# A minibinder against a PEP-utilising enzyme mobile domain

The target is a PEP-utilising enzyme mobile domain-containing protein from Pseudonocardia broussonetiae, or possibly one domain of it. Its site is mostly helical, with a mixture of nonpolar, polar and charged side chains.

Target sequence: MAEVLAEGYNVFDTAKSPSGTIKYLEKPADVIGLIKSGKLKDHILLVRGGTTTFLAPALSMGAIGVITMSGSPESHLGILTREFQTPCVMTASLTTSESRYVVGETGDEHFVEIAKALDGRKVRLECTDHEVGRVVADD

Starting binder, 84 residues: SPFFDELFELLEELERADDEDELEELKERLIEAFVDAIEENEDYFEDGDDDDSEEEDEFFRELMSFLKAFRNFKKRREEEEERQ

All structures and changes in binding here are computed, and none is measured. Each variant is built on and compared with the template, meaning the best design so far.

## The second helix and its neighbours

Binder Phe45 rests on target Thr53, while Asp47, in a binder loop, has no lasting partner. Do tyrosine in place of Phe45 and glutamine in place of Asp47 enhance binding? No, predicted binding is about the same, and the template stays. Tyr45 only grazes target Thr51 through Thr53, and Gln47 grazes Thr51, so the new polar groups seem to find little to hold.

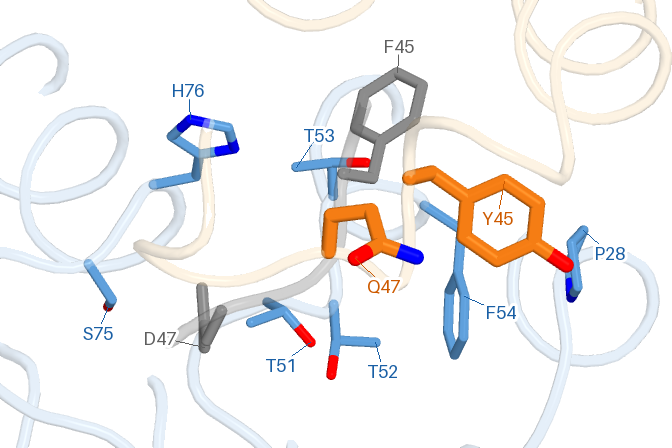
Tyrosine in place of Phe45 and glutamine in place of Asp47 near target Thr51 through Thr53, with old side chains gray, new ones orange and target residues blue. In every panel, a dashed line is a polar contact in that particular model; only those that persist from model to model count as bonds in the text.

In the binder's second helix, Ile38 lies against target Phe54 and Pro57, and Tyr44 makes no regular contact. Is leucine in place of both deleterious? No, it is predicted to be neutral, and neither is kept. Leu38 meets the same partners, suggesting that this nonpolar patch accepts either shape.

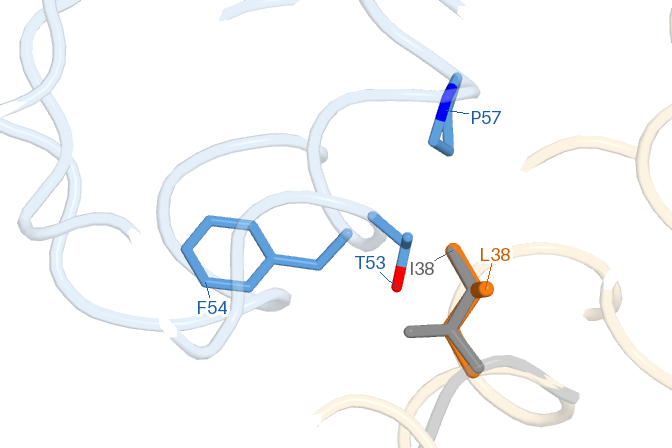
Leucine in place of Ile38, with target Thr53, Phe54 and Pro57.

Leu67, in the binder's third helix, touches target Ala56 and Phe84; Lys27, in its second, has no stable partner. Do alanine in place of Leu67 and leucine in place of Lys27 weaken or strengthen the association? They strengthen it greatly in the prediction, and this becomes the template.

The binder shifts. Ala67 retains target Phe84 and makes a backbone hydrogen bond to target Ser60. Binder Glu28, Ile31 and Ile38 gain target Lys36, Ile35 and Thr53 respectively, although binder Arg71 loses its salt bridge to target Glu83. A smaller side chain may let the helix settle closer. Leu27 has no lasting contact here, but its share cannot be separated out.

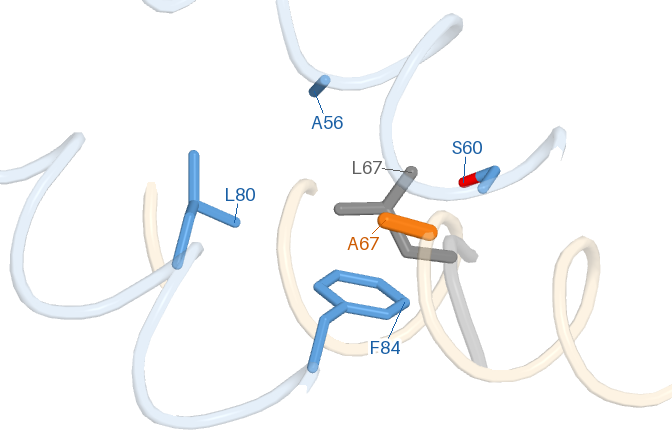
Alanine in place of Leu67, with target Ala56, Ser60 and Phe84.

Binder Val35 sits against target Pro28, Ile32 and Pro57, while binder Ser65 has no regular partner. How do methionine in place of Val35 and alanine in place of Ser65 alter the interaction? The modelled interaction is enhanced, and both join the template. Met35 keeps valine's partners and adds target Val31 and Phe54. Its longer, flexible chain probably fills this nonpolar hollow better, while alanine may steady the third helix.

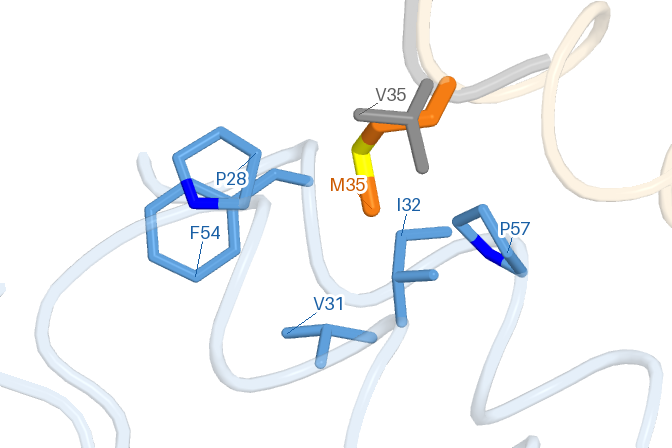
Methionine in place of Val35, among target Pro28, Val31, Ile32, Phe54 and Pro57.

## The nonpolar faces of the second and third helices

On the binder's third helix, Phe60 nestles against target His76, Ile79 and Leu80, and Glu56 brushes His76. Are leucine in place of Phe60 and leucine in place of Glu56 bad news? Yes, predicted binding suffers badly, and the template stands. Leu60 only skims target Ile79 and Leu80, Leu56 finds no partner, and binder Leu63 and Lys68 lose contacts too. Leucine may lack the ring's reach and breadth.

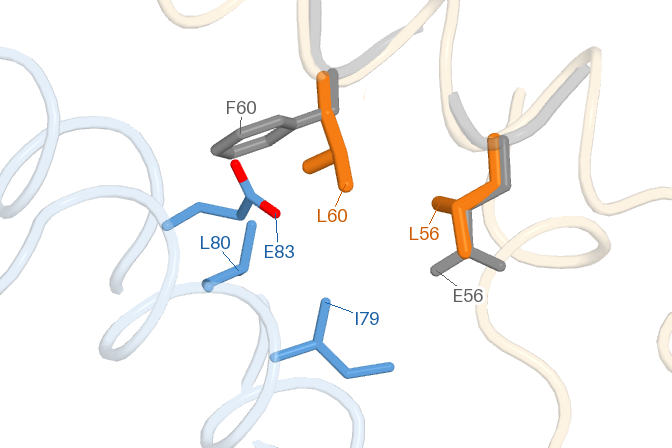
Leucines in place of Phe60 and Glu56 near target Ile79 and Leu80, with the old binder laid onto the new pose.

Binder Ile38 now touches target Thr53, Phe54 and Pro57, and binder Phe70 covers target Ser60 and Met61. Do arginine in place of Ile38 and leucine in place of Phe70 enhance binding? No, they sharply reduce predicted binding and are set aside. Leu70 keeps the ring's partners, but Arg38 holds only Phe54, and binder Glu32 loses its salt bridge to target Lys36. A charge on a nonpolar patch is the likelier cause.

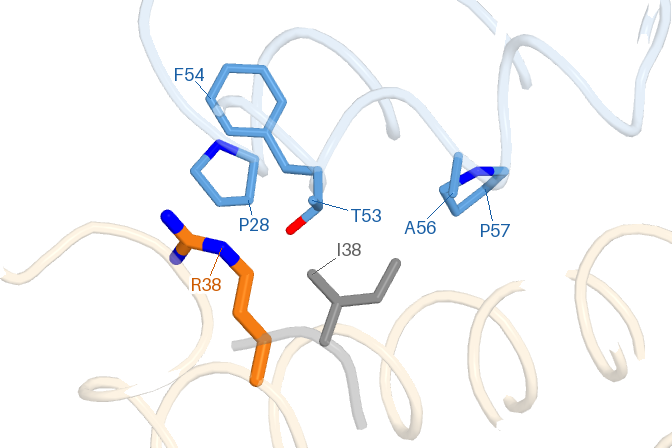
Arginine in place of Ile38, with target Thr53, Phe54 and Pro57.

Binder Ile38 occupies that same patch, and binder Arg71 leans on target Ser60 and Phe84. Is histidine in place of Ile38, with valine in place of Arg71, deleterious? Yes, it is predicted to be severely so, and the template is unchanged. The binder cannot be placed reliably on the target, so contacts offer no explanation.

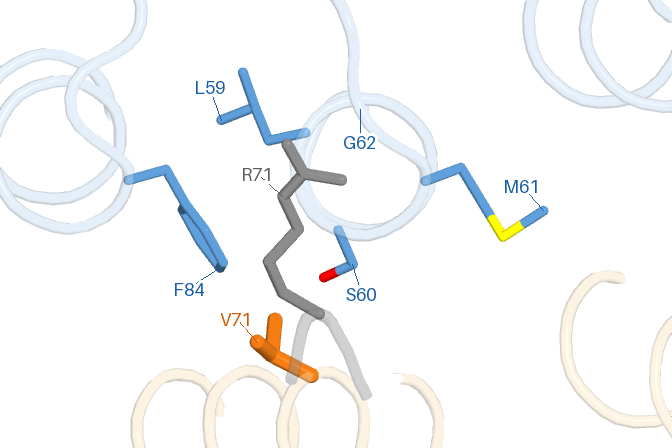
Valine in place of Arg71, with target Ser60, Met61 and Phe84.

Recall that binder Phe60 meets target His76, Ile79 and Leu80, and binder Phe70 meets target Ser60 and Met61. Do glutamine in place of Phe60 and isoleucine in place of Phe70 weaken or strengthen the association? They weaken the computed association, and neither is kept. The binder moves, with Gln60 touching His76 and hydrogen bonding to target Thr53, while Ile70 retains only Ser60. The new bond apparently cannot repay the lost nonpolar packing.

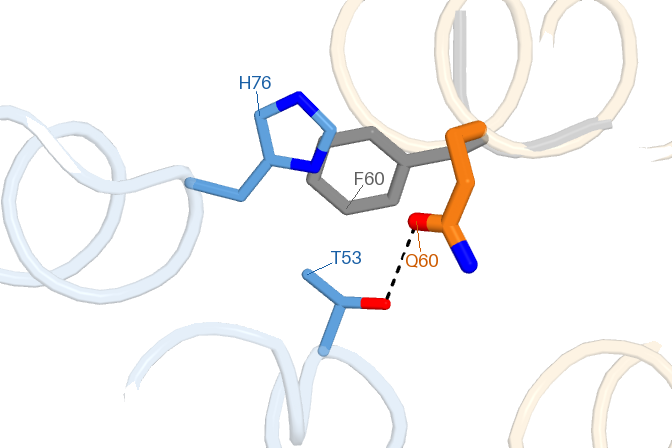
Glutamine in place of Phe60 near target Thr53 and His76, with the old binder laid onto the new pose.

Binder Ile31 touches target Ile35 and shares target Met61 with binder Phe70. Is methionine in place of Ile31, with glutamine in place of Phe70, bad news? Yes, expected binding falls steeply, and the template stays. Met31 adds target Ile32, while Gln70 hydrogen bonds to target Ser60 but leaves Met61. Losing nonpolar cover there may be costly, though either replacement could be responsible.

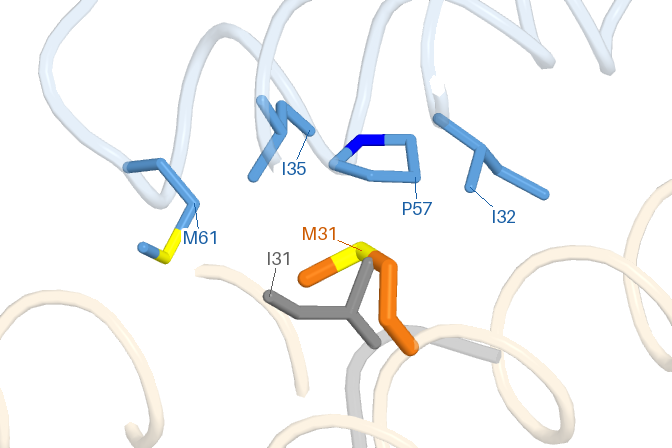
Methionine in place of Ile31, with target Ile32, Ile35 and Met61.

## Along the second helix, from rim to centre

Binder Phe34 lies over target Ala56 and Pro57, and binder Glu39 touches target Pro28. Do glutamine in place of Phe34 and isoleucine in place of Glu39 enhance binding? No, they reduce predicted binding and are dropped. Ile39 still reaches Pro28, but Gln34 loses Ala56. An amide probably covers these small nonpolar residues less well than a ring does.

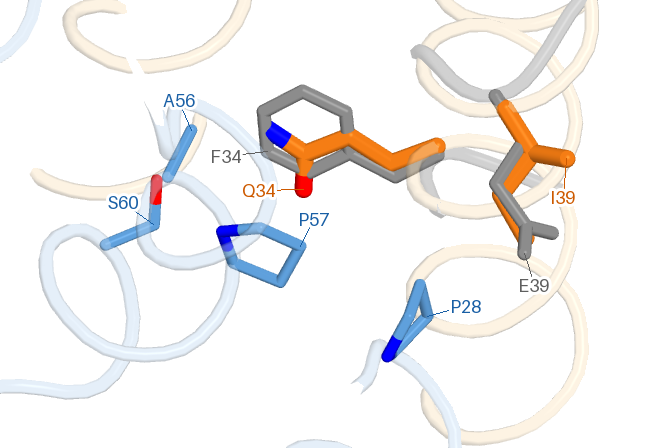
Glutamine in place of Phe34 and isoleucine in place of Glu39, with target Pro28, Ala56 and Pro57.

Binder Glu28 forms a salt bridge with target Lys36, and binder Ile31 contacts target Ile35 and Met61. Is leucine in place of Glu28, with methionine in place of Ile31, deleterious? Yes, strongly so in the prediction, and the template holds. Leu28 touches Lys36 without pairing charges, and Met31 trades Ile35 for target Pro57. Farther off, binder Ala67 loses its hydrogen bond and binder Glu78 its salt bridge to target Lys41. Both variants with Met31 fare badly, hinting at a poor fit, though neither isolates it.

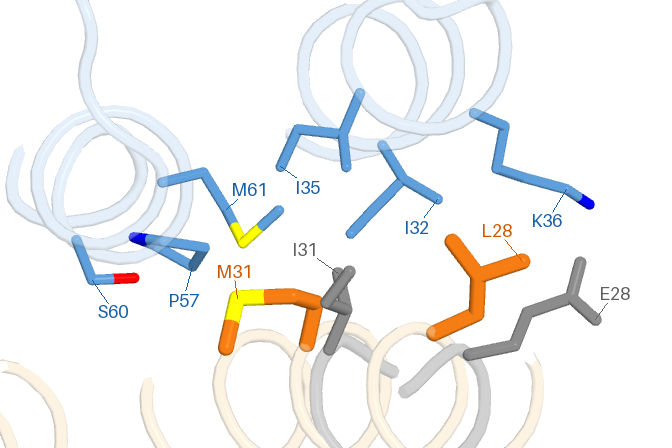
Methionine in place of Ile31 and leucine in place of Glu28, with target Ile35, Lys36, Pro57 and Met61.

Binder Glu28 pairs with target Lys36, and binder Glu39 rests on target Pro28. Do glutamine in place of Glu28 and proline in place of Glu39 weaken or strengthen the association? They greatly weaken the modelled association and are discarded. Gln28 scarcely reaches Lys36, and Pro39 has no stable contact. Proline lacks the backbone hydrogen that helices use for bonding, so it may distort this one.

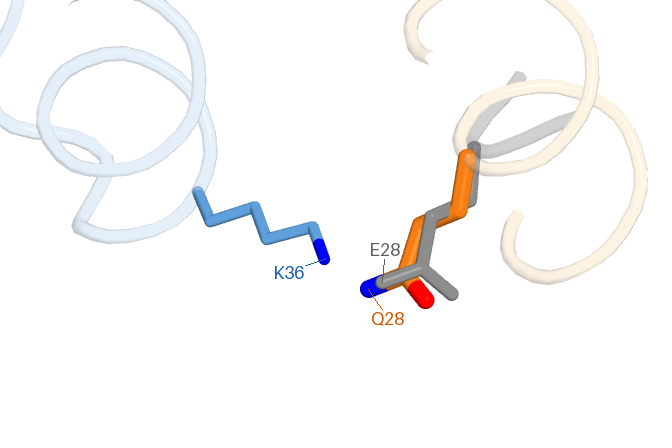
Glutamine in place of Glu28, beside target Lys36.

Binder Met35 fills the hollow by target Val31, and binder Phe60 spans target His76, Ile79 and Leu80. How does leucine in place of both alter the interaction? The predicted interaction is much diminished, so the template stays. Leu35 loses Val31, Leu60 keeps only His76, and binder Glu32 loses its salt bridge. Reach plausibly matters at both positions, though Leu60 also features in an earlier large loss and could account for this one.

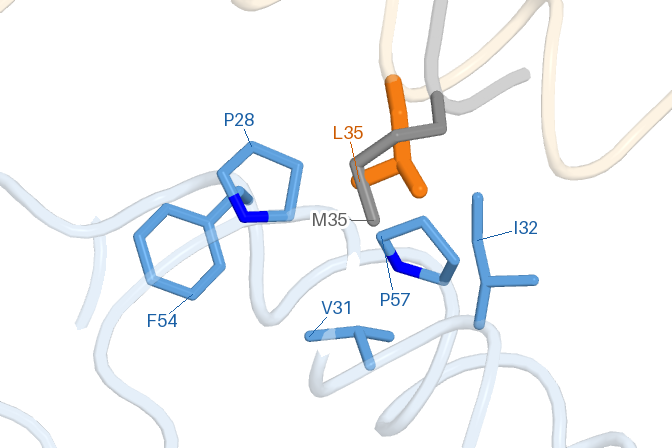
Leucine in place of Met35, among target Pro28, Val31, Ile32, Phe54 and Pro57.

Return to binder Glu28 and its bridge to target Lys36, along with binder Lys75, which has no regular partner. Are methionine in place of Glu28 and leucine in place of Lys75 bad news? No, the predicted effect is neutral, and neither is adopted. Met28 lies against Lys36 without a salt bridge. That bridge therefore looks dispensable, which turns suspicion toward Met31 and Pro39 in the earlier pairs.

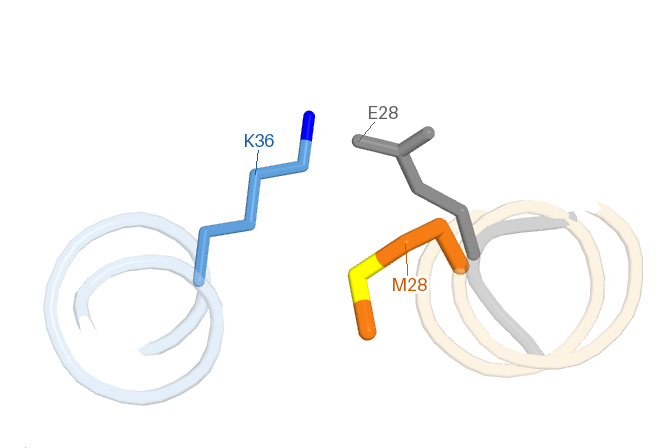
Methionine in place of Glu28, beside target Lys36.

Binder Glu42 hydrogen bonds to target Thr53, and binder Ile38 touches that threonine along with target Phe54 and Pro57. Do arginine in place of Ile38 and lysine in place of Glu42 enhance binding? No, computed binding drops greatly, and the template remains. No trustworthy arrangement emerges, so there are no contacts to read, but the result fits a nonpolar preference at position 38.

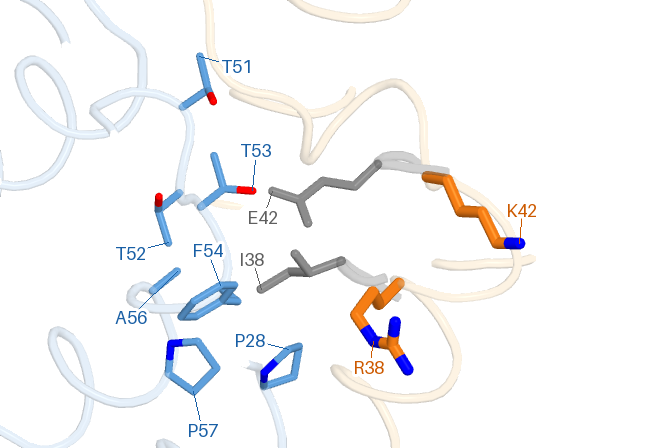
Arginine in place of Ile38 and lysine in place of Glu42 near target Thr53, Phe54 and Pro57, with the variant laid onto the earlier design's pose.

## Around target Met61

Binder Phe70 covers target Ser60 and Met61, and Lys74, a turn along the same helix, also touches Met61. Is leucine in place of Phe70, with isoleucine in place of Lys74, deleterious? No, it is predicted to be advantageous, and this becomes the template. Leu70 rests on Ser60 and Ile74 on Met61. Isoleucine may suit methionine's nonpolar side chain better than lysine does, making the ring unnecessary, but the gain belongs to the pair.

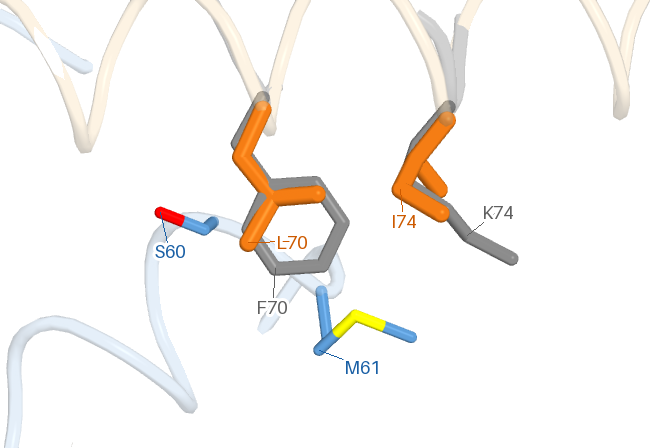
Leucine in place of Phe70 and isoleucine in place of Lys74, with target Ser60 and Met61.

Binder Ile31 still touches target Ile35 and Met61, while binder Asp57 has no lasting contact. Do leucine in place of Ile31 and asparagine in place of Asp57 weaken or strengthen the association? They do neither in the prediction and are not carried forward. Leu31 keeps Met61 but loses Ile35, and Asn57 stays unengaged. A similarly sized branched side chain seems adequate at 31.

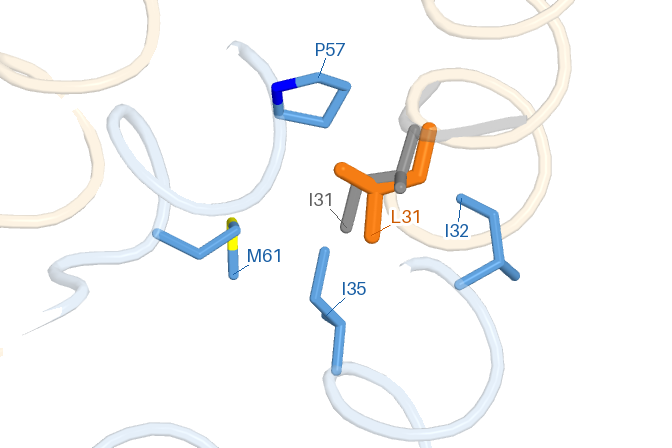
Leucine in place of Ile31, with target Ile35 and Met61.

## The binder's loop and the target's His76 helix

Binder Met64 lies along target Ile79, Leu80 and Glu83, and Asp49, in the binder's loop, has no stable partner. How do leucine in place of Met64 and glutamate in place of Asp49 alter the interaction? They leave the modelled interaction essentially unaltered, and the template stays. Leu64 keeps only Glu83, while Glu49 brushes target Gly71, Ser72 and Ser75. The contacts do not explain why the lost packing costs so little.

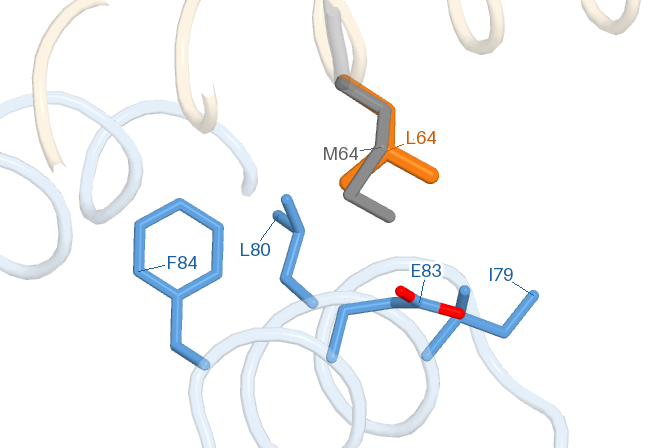
Leucine in place of Met64, with target Ile79, Leu80 and Glu83.

Neither Asp49 nor Asp52 in the binder's loop regularly touches the target. Are glutamate in place of Asp49 and tyrosine in place of Asp52 bad news? No, predicted binding is about level, and neither is kept. Glu49 grazes target Thr51 and Val103. Tyr52 settles against target Thr51, Ser75 and His76 and hydrogen bonds to the His76 backbone, while binder Asp50 and Asp57 gain hydrogen bonds too. Ordering a loop and displacing water may cost as much as these contacts return.

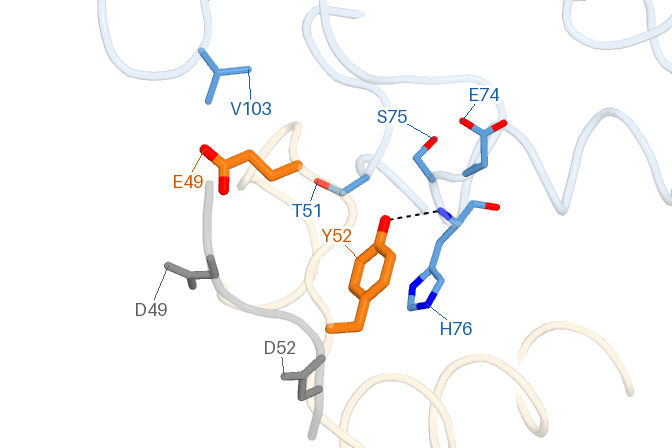
Tyrosine in place of Asp52 and glutamate in place of Asp49 near target Thr51, Ser75, His76 and Val103, with the old binder laid onto the new pose.

## The whole interface

The best design carries Leu27, Met35, Ala65, Ala67, Leu70 and Ile74. It is predicted to bind far better than the starting binder, with a confidently modelled interface.

Final sequence: SPFFDELFELLEELERADDEDELEELLERLIEAFMDAIEENEDYFEDGDDDDSEEEDEFFRELMAFAKALRNFIKRREEEEERQ

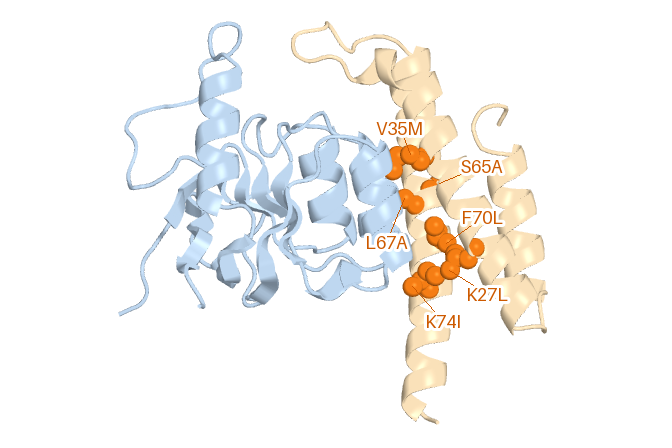
The final complex, with the target pale blue, the binder pale orange and side chains that differ from the start as orange spheres.

What, then, does this target want? The predictions favor a nonpolar face on the binder's second helix: isoleucine or leucine at 31 and 38, phenylalanine at 34 over target Ala56 and Pro57, and methionine at 35 reaching target Val31 and Phe54. On the third helix they favor phenylalanine at 60 against target His76, Ile79 and Leu80, and a small residue at 67 beside target Ser60. Binder Leu70 also meets that serine, while binder Leu27 and Ile74 end up against target Met61. At the rim, binder Glu32, Lys68 and Glu78 pair with target Lys36, Glu83 and Lys41 respectively; the bridge from binder Glu28 appears optional.

Because the replacements come in pairs, each preference is an inference. With that caution, the predictions argue against arginine or histidine at binder position 38, proline at 39, methionine at 31, leucine at 60 and glutamine at 34, 60 or 70, and they show no clear reward for extra loop contacts.